A binder for this site on a PemK/MazF family toxin, part of a type II toxin-antitoxin system from Coriobacteriia, had to meet two kinds of surface at once. Strands offered nonpolar side chains and exposed backbone, while lysines and arginines stood nearby, charged at their tips but hydrocarbon along their stems. Everything said here about binding, structures and outcomes alike, came from computer prediction and not from measurement.

The toxin's sequence was: MTSSTPRLEQWEVWIAYVRFADNPNKGKARPVLVYNEDGDAYLCFKITSKIGDTPFKSIVLDDWKSLGLAKRSRLQLEPQYKIAKSEFGTRIGKASSELASRIEAEFRKLNGSTPS

The starting binder, 93 residues long, was: MKEVIIKVYYTDEDGEKQERSITVDINDLTEDKLDFYLQVVLAMGGGDYASGNVTLEISRGNKKFTLSAPSDKILEALDKLDLSKILELLKSN

Structure prediction before any mutation:
């Protein structure tokens, strides 16, 4: 196969290395949803299956199988994660236009009610 | 043979047995990249929050390495692997 840098499109679900906010020298491979390109990186939303994560500011992903996930999961709308192109591992799915519209609407609500 | 296949066998939330994999070129593998791809493939199968047993398999041609553990122990088991020895096995003739 060829060059290591993957080509990513908005709304794709990838497994990527997500660094911890309180210890950015460490991280964990996990699913993310690609939102916007930012130079040599992408801004992404983290996907988690843990019930004890922060439930506010999240969207339940009822169609987890169609997204390529192994388990029912939630999309965390904040924070966004800036992930270098080299830290993406593999594509596992893509959000439908219907789900993408829901995410945009909910994300806009957060930005409108929580300035800066 | 240049292809290294890294697979995860797992049980999804509906109880169905599943298999996911990636293929990488042996000439692109370092220890750090092998560690990265093992974590990526484990995450495709739900990672340490999947249910039941998880099996990771690394193969190249007739060379194979397998690691099986319950999902809540698989990351600990992965951390104990000697990746330099596994990579040496994969690169040997």
């Amino acid at each position: 196969m060829t060059s290591s840098t993957p080509r990513l499109e908005q709304w794709e679900v990838w497994i990527a290395y997500v660094r911890f906010a309180d210890n950015p020298n460490k991280g964990k491979a996990r699913p993310v949803l690609v939102y916007n390109e930012d130079g040599d990186a992408y801004l992404c939303f983290k996907i988690t299956s843990k019930i004890g994560d922060t439930p506010f500011k999240s969207i339940v992903l009822d169609d987890w199988k169609s997204l390529g996930l192994a388990k029912r999961s939630r999309l965390q709308l904040e924070p966004q994660y800036k992930i270098a192109k080299s830290e993406f591992g593999t594509r596992i799915g893509k959000a439908s236009s219907e789900l993408a519209s829901r995410i945009e609407a909910e994300f806009r609500k957060l930005n409108g009610s929580t300035p800066s | 043979m240049k292809e290294v296949i890294i697979k995860v066998y797992y049980t999804d939330e509906d109880g169905e047995k599943q298999e996911r994999s990636i293929t990488v070129d042996i000439n692109d593998l370092t220890e750090d990249k092998l560690d990265f791809y093992l974590q990526v493939v484990l995450a495709m199968g739900g990672g340490d929050y999947a249910s039941g047993n998880v099996t990771l398999e690394i193969s190249r041609g007739n060379k194979k390495f397998t690691l099986s553990a319950p999902s809540d122990k698989i990351l600990e088991a992965l951390d104990k692997l000697d990746l330099s020895k596994i990579l040496e096995l994969l690169k040997s003739n």

In the starting model, the binder's first helix laid Phe36, Val40, Ala43 and Met44 against the toxin's strands. Binder loop residues Glu13 and Asp14 lay by the toxin's Trp64, while Asp48 and Tyr49, in another loop, reached the toxin's Lys28 and Lys71. Each mutant of the binder was compared with the parent, meaning the best design up to that point.

Tyr49Leu left computed binding essentially unchanged, and the parent was kept. Tyr49 had hydrogen-bonded to the toxin's Lys71 through its own backbone, and leucine did the same, while binder Met44 picked up a contact with the toxin's Ile15. A bond made by the main chain can survive a change of side chain, so the aromatic ring appeared dispensable.

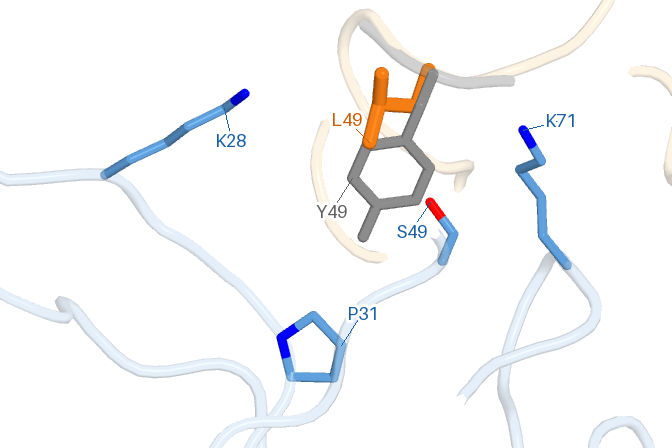
Tyr49Leu near the toxin's Lys28, Ser49 and Lys71, with the old side chain gray, the new one orange and target residues blue. The close-ups each come from a single predicted structure, whose polar contacts are dashed; the discussion ignores those that don't recur across predictions.

Ala43Asp sent computed binding sharply down. The alanine's methyl group had rested on the toxin's Ile15 and Ala29, but the mutant could not be placed reliably on the target. Aspartate is both larger and charged, and probably could neither fit this nonpolar spot nor stay hydrated there.

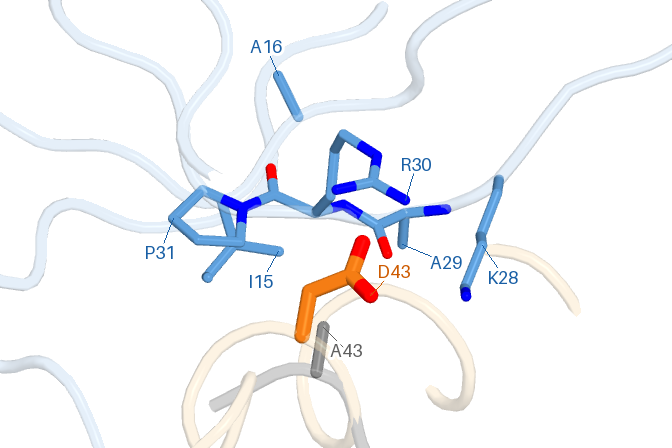
Ala43Asp, overlaid on the parent's pose, beside the toxin's Ile15 and Ala29.

Asp14Ser with Phe36Val had a strongly negative predicted effect. Binder Asp14 had lain against the toxin's Trp64 and formed a salt bridge with its Lys65, while Phe36 had covered the toxin's Glu87 and Gly89. No dependable complex emerged. A charge and a broad ring had been removed together, so the loss could not be assigned to either.

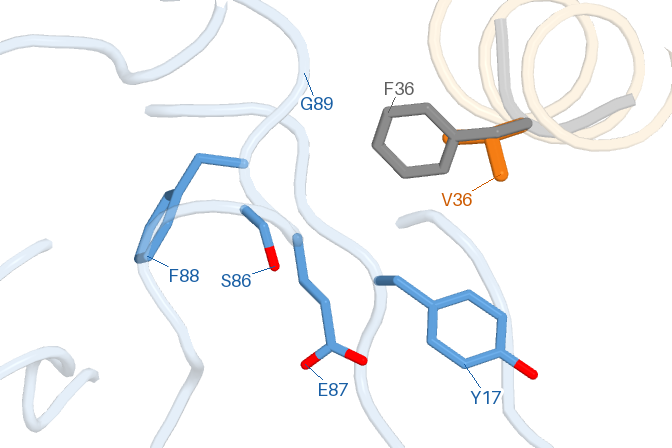
Phe36Val, overlaid on the parent's pose, near the toxin's Tyr17, Glu87 and Gly89.

The Arg20Glu mutant was inferior by the score, plainly though not drastically. Arg20, on the binder's second strand, had hydrogen-bonded to the backbone of the toxin's Gly68, whereas glutamate found no lasting partner. Binder Glu13 gained a contact with the toxin's Arg72, but Val40 lost its contact with the toxin's Thr90. Arginine can donate a hydrogen bond to a backbone carbonyl, and the shorter carboxylate presumably could not replace it.

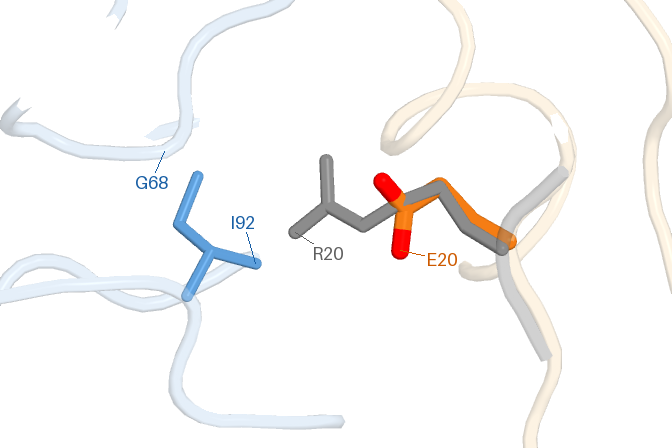
Arg20Glu with the toxin's Gly68 and Ile92.

With Glu13Lys and Tyr49Lys together, computed binding fell steeply. Glu13 had nestled against the toxin's Trp64 and Lys71 and hydrogen-bonded to the backbone of its Arg72, and Tyr49 had also bonded to that Lys71. The binder now adopted another pose, in which neither lysine kept hold of the target. Repulsion from the toxin's positive side chains was a plausible cause.

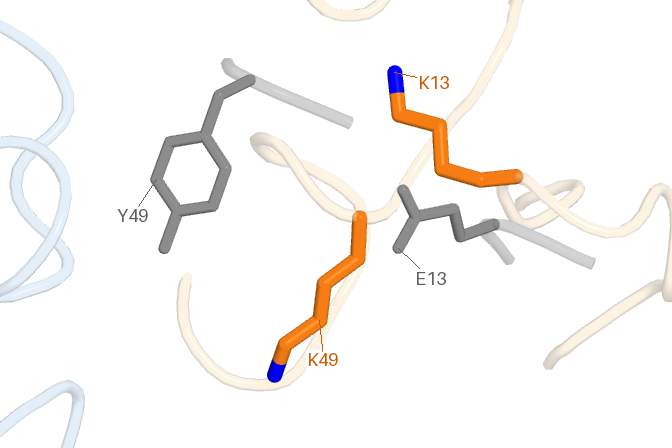
Glu13Lys and Tyr49Lys, with the old binder overlaid on the new pose and no target residue near enough to draw.

Glu13Lys alone was also far inferior by the score. The binder again shifted to a different pose, and residue 13 lost its contacts with the toxin's Trp64, Lys71 and Arg72. This charge reversal was therefore sufficient for a large loss, which left the effect of lysine at binder position 49 unknown.

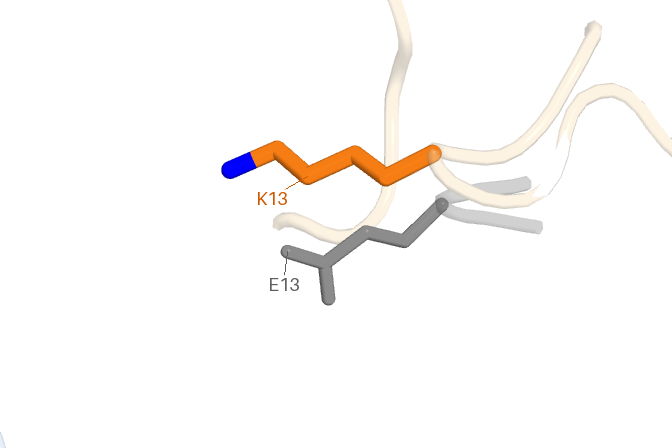
Glu13Lys, with the old binder overlaid on the new pose and no target residue within drawing range.

For Glu13Met with Asp14Pro, the predicted effect was large and negative. Both loop positions let go of the toxin, and binder Tyr10 and Arg20 lost their contacts with the toxin's Ala70 and Gly68. New contacts, including a salt bridge from binder Asp48 to the toxin's Lys71, did not compensate. The loop had given up two carboxylates, and proline may also have constrained its backbone.

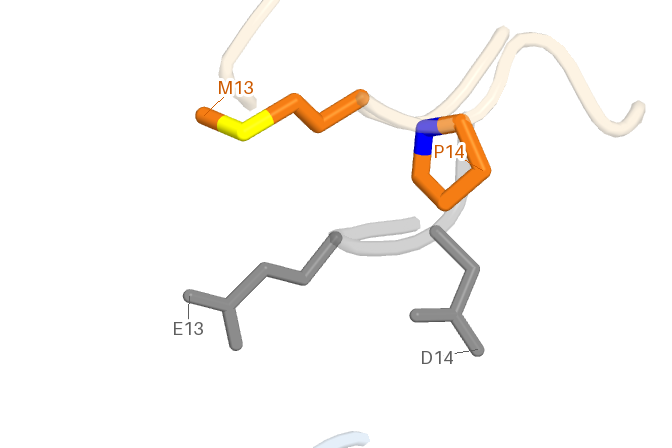
Glu13Met and Asp14Pro, with the old binder overlaid on the new pose and no target residue close enough to show.

Phe36Asn drove computed binding far down. The phenyl ring had lain over the toxin's Glu87 and Gly89, and with asparagine the binder had no trustworthy placement. Glycine leaves the backbone exposed to a flat ring, and a small polar amide probably could not supply the same cover.

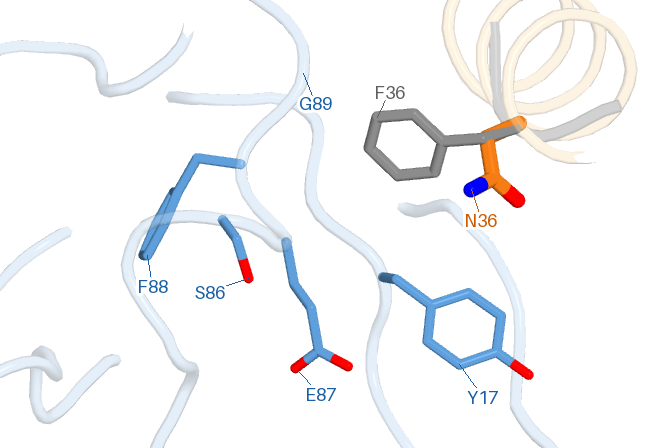
Phe36Asn, overlaid on the parent's pose, by the toxin's Glu87, Phe88 and Gly89.

Glu13Trp produced a mutant that was much inferior by the score. The indole made none of the glutamate's contacts and no stable ones of its own. Binder Asp14 also lost its salt bridge to the toxin's Lys65, and Tyr10 left the toxin's Ala70. Taken with the lysine and methionine mutants, this suggested that position 13 needed a hydrogen-bond-accepting acid more than it needed bulk.

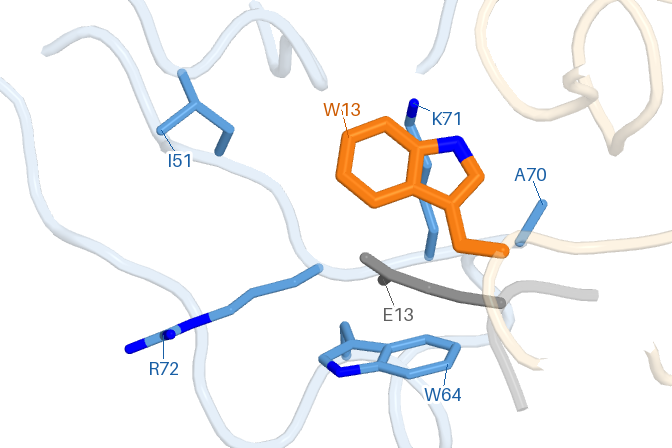
Glu13Trp near the toxin's Trp64, Lys71 and Arg72.

Combining Ala43Ile with Tyr49Trp had a severely negative predicted effect. Neither the alanine's fit against the toxin's Ile15 and Ala29 nor the backbone bond from residue 49 to its Lys71 could be confirmed, because the whole placement became uncertain. Crowding by the branched isoleucine was a reasonable suspicion, but the tryptophan could also have contributed.

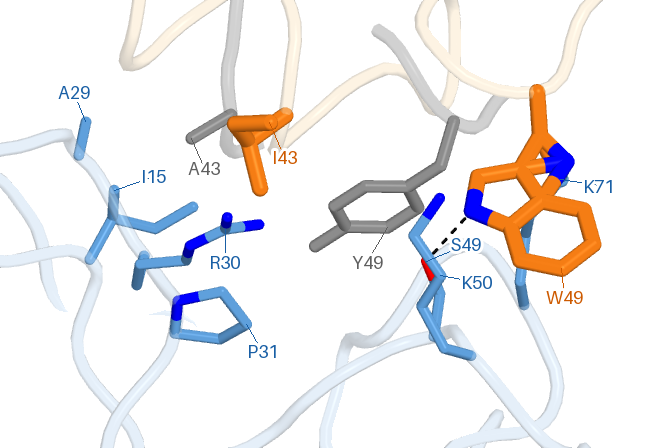
Ala43Ile and Tyr49Trp among the toxin's Ile15, Ala29, Ser49 and Lys71.

After Asp14Lys, computed binding went down by a wide margin. The aspartate had touched the toxin's Trp64 and paired with its Lys65, and the mutant yielded no credible docking. An attraction had been exchanged for a likely repulsion between two lysines. Both earlier mutants at this position had also removed the acid, consistent with a need for negative charge.

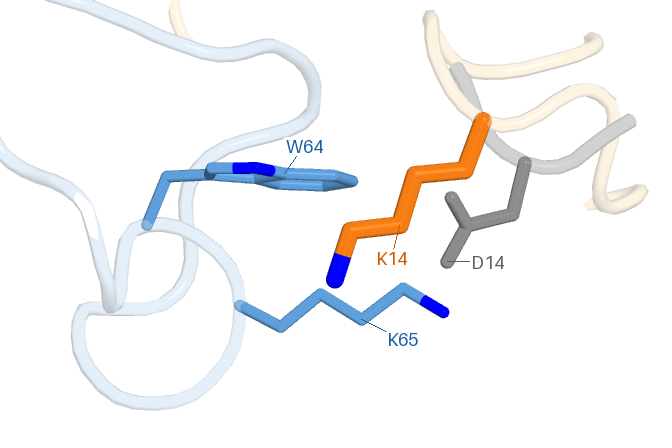
Asp14Lys, overlaid on the parent's pose, beside the toxin's Trp64 and Lys65.

After Tyr49Asp, computed binding went up, and this mutant became the parent. Residue 49 kept its backbone hydrogen bond to the toxin's Lys71 and added a hydrogen bond to the toxin's Ser49. Binder Glu13 also gained a contact with the toxin's Arg72. Since leucine had merely matched tyrosine, the advantage probably came from a small polar group that could accept a hydrogen bond and carry negative charge among the toxin's lysines.

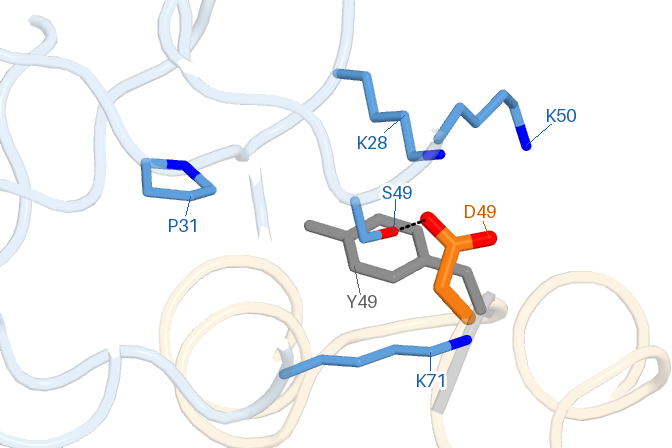
Tyr49Asp with the toxin's Lys28, Ser49, Lys50 and Lys71.

Val40Leu with Met44Phe was greatly inferior to the new parent by the score. Binder Val40 had fitted against the toxin's Ile15, Gly89 and Thr90, with Met44, one helical turn along, also on Thr90. The mutant's position on the target was left unresolved. Both replacements were nonpolar but bulkier, so one or both may have held the helix off the strands.

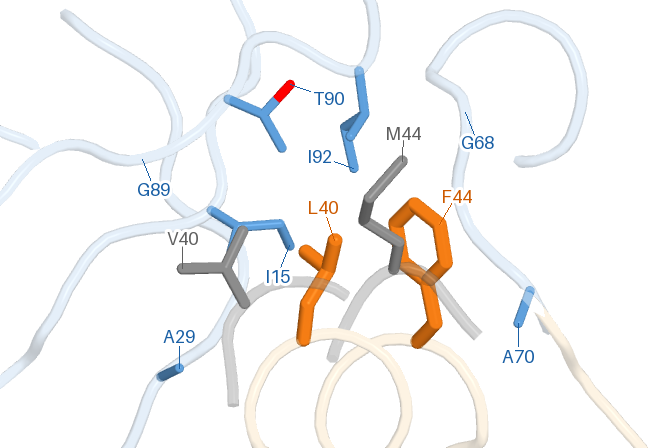
Val40Leu and Met44Phe facing the toxin's Ile15, Gly89, Thr90 and Ile92.

The predicted effect of Glu16Asn with Phe36Leu was heavily negative. Glu16, on the binder's second strand, had only grazed the toxin's Lys65, and asparagine made no persistent contact. Phe36 had spanned the toxin's Glu87, Phe88 and Gly89, whereas leucine just brushed its Tyr17 and Ser86. Binder Asp14 also lost its packing against the toxin's Trp64 and Lys65.

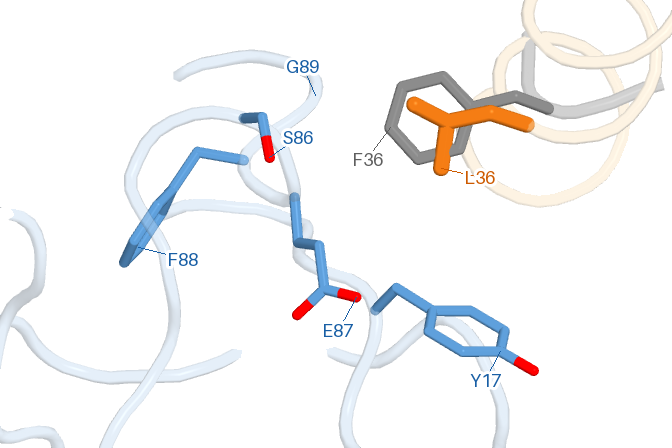
Phe36Leu near the toxin's Tyr17, Ser86, Glu87 and Gly89.

Ile22Tyr with Gln39Met brought computed binding down markedly. Ile22, on the binder's second strand, had leaned on the toxin's Thr90, while Gln39, in the first helix, had scarcely reached the toxin's Ala29. No reliable complex was found. The larger tyrosine might have crowded the threonine, but the two mutations were not tested separately.

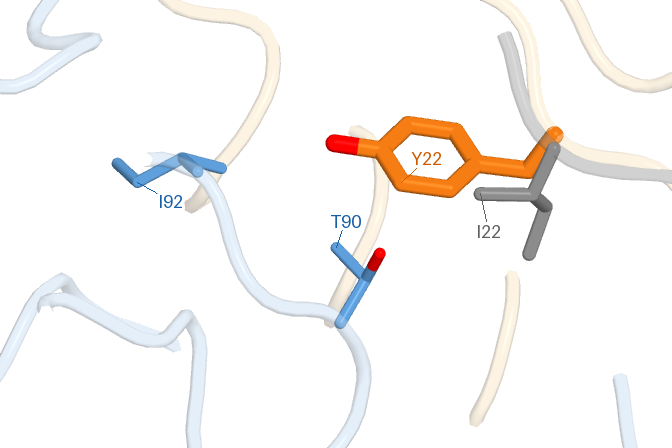
Ile22Tyr, overlaid on the parent's pose, next to the toxin's Thr90 and Ile92.

Ala43Tyr had a large negative predicted effect. With a phenol ring in place of the methyl that met the toxin's Ile15 and Ala29, the binder no longer docked convincingly. Charged, aliphatic and aromatic replacements had now all appeared in much poorer mutants, isoleucine only as part of a pair. All were larger than alanine, which pointed to lack of room.

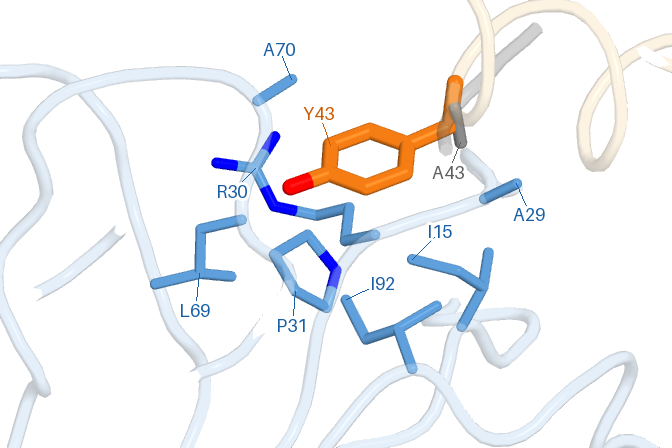
Ala43Tyr among the toxin's Ile15, Ala29, Pro31 and Leu69.

Phe36Leu on its own was far inferior by the score. Leucine only skimmed the toxin's Tyr17, Ser86 and Glu87, leaving its Phe88 and Gly89 uncovered. More distant contacts lapsed too, those of binder Tyr10, Glu13 and Asp14 with the toxin's Ala70, Arg72 and Trp64, respectively. The earlier double mutant's loss thus needed no contribution from Glu16Asn. Nonpolar character was evidently insufficient here, and the ring's breadth may have helped to seat the whole binder.

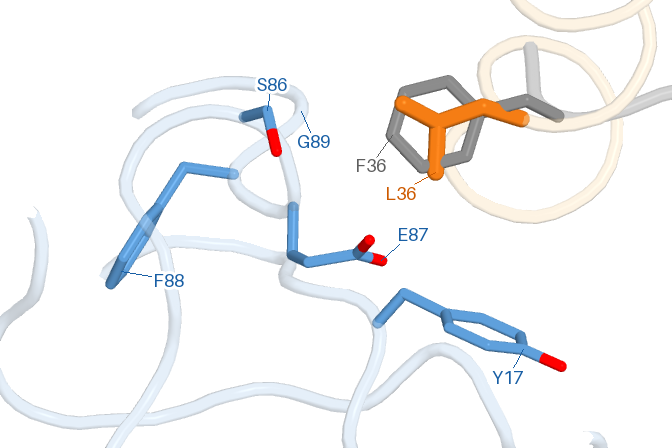
Phe36Leu beside the toxin's Tyr17, Ser86, Glu87 and Phe88.

Glu13Asp with Leu75Asp was superior by the score, and both mutations were carried forward. Asp13 preserved the glutamate's contacts and added a salt bridge to the toxin's Lys71 and a backbone-to-backbone hydrogen bond with its Ala70. In the binder's second helix, Leu75 had made no regular contact, but Asp75 paired with the toxin's Lys28. Binder Asp12 also gained a salt bridge to the toxin's Lys65, and Asp49 settled against its Lys71. The shorter acid may have drawn the loop closer while the added acid engaged another positive charge, though neither mutation could be credited alone.

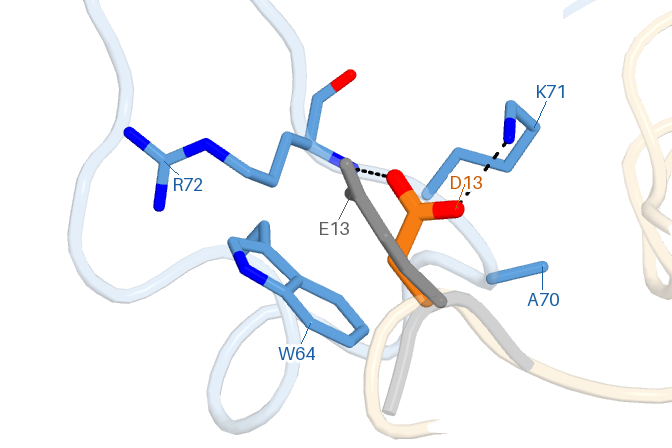
Glu13Asp with the toxin's Trp64, Ala70, Lys71 and Arg72.

Val40Lys lowered computed binding drastically, and the parent was retained. Valine had sat on the toxin's Ile15, Gly89 and Thr90, and the lysine mutant gave no well-defined complex. A long charged side chain was probably hard to bury there. The earlier leucine had also added length, so a compact nonpolar residue seemed the best match.

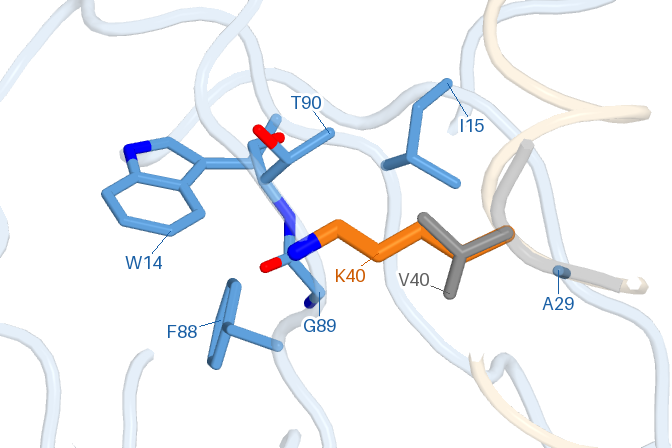
Val40Lys, overlaid on the parent's pose, near the toxin's Ile15, Gly89 and Thr90.

The best design overall carried Glu13Asp, Tyr49Asp and Leu75Asp. Its computed binding was far above that of the starting binder, and its interface was predicted with confidence.

Its sequence was: MKEVIIKVYYTDDDGEKQERSITVDINDLTEDKLDFYLQVVLAMGGGDDASGNVTLEISRGNKKFTLSAPSDKIDEALDKLDLSKILELLKSN

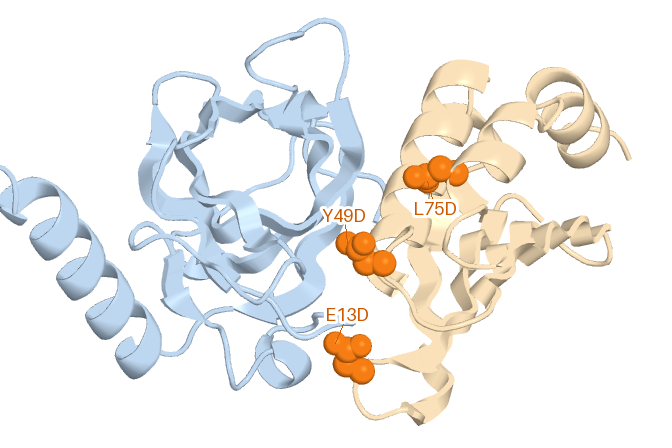
The final complex, with the toxin pale blue, the binder pale orange and the side chains that differ from the start as orange spheres.

The predictions favored a closely fitted nonpolar face against the toxin's strands. On the binder, this meant a broad aromatic ring at 36 over the toxin's Gly89, a compact valine at 40 and a small alanine at 43 against the toxin's Ile15. Binder Ile22 and Met44 completed this face at the toxin's Thr90, although each was changed only in a double mutant. Binder Tyr10 rested on the toxin's Ala70, and arginine at 20 was preferred to an acid for reaching the backbone of the toxin's Gly68.

Around that face, the predictions favored carboxylates. Binder Asp13 and Asp49 engaged the toxin's Lys71, with Asp49 also bonding to its Ser49. Binder Asp12, Asp14 and Glu16 paired with the toxin's Lys65, and binder Asp48 and Asp75 with its Lys28. The changes to avoid, by the same predictions, were positive charge at binder positions 13 and 14, a bulky neutral residue at 13, loss of the ring at 36, and added size or charge at 40 and 43.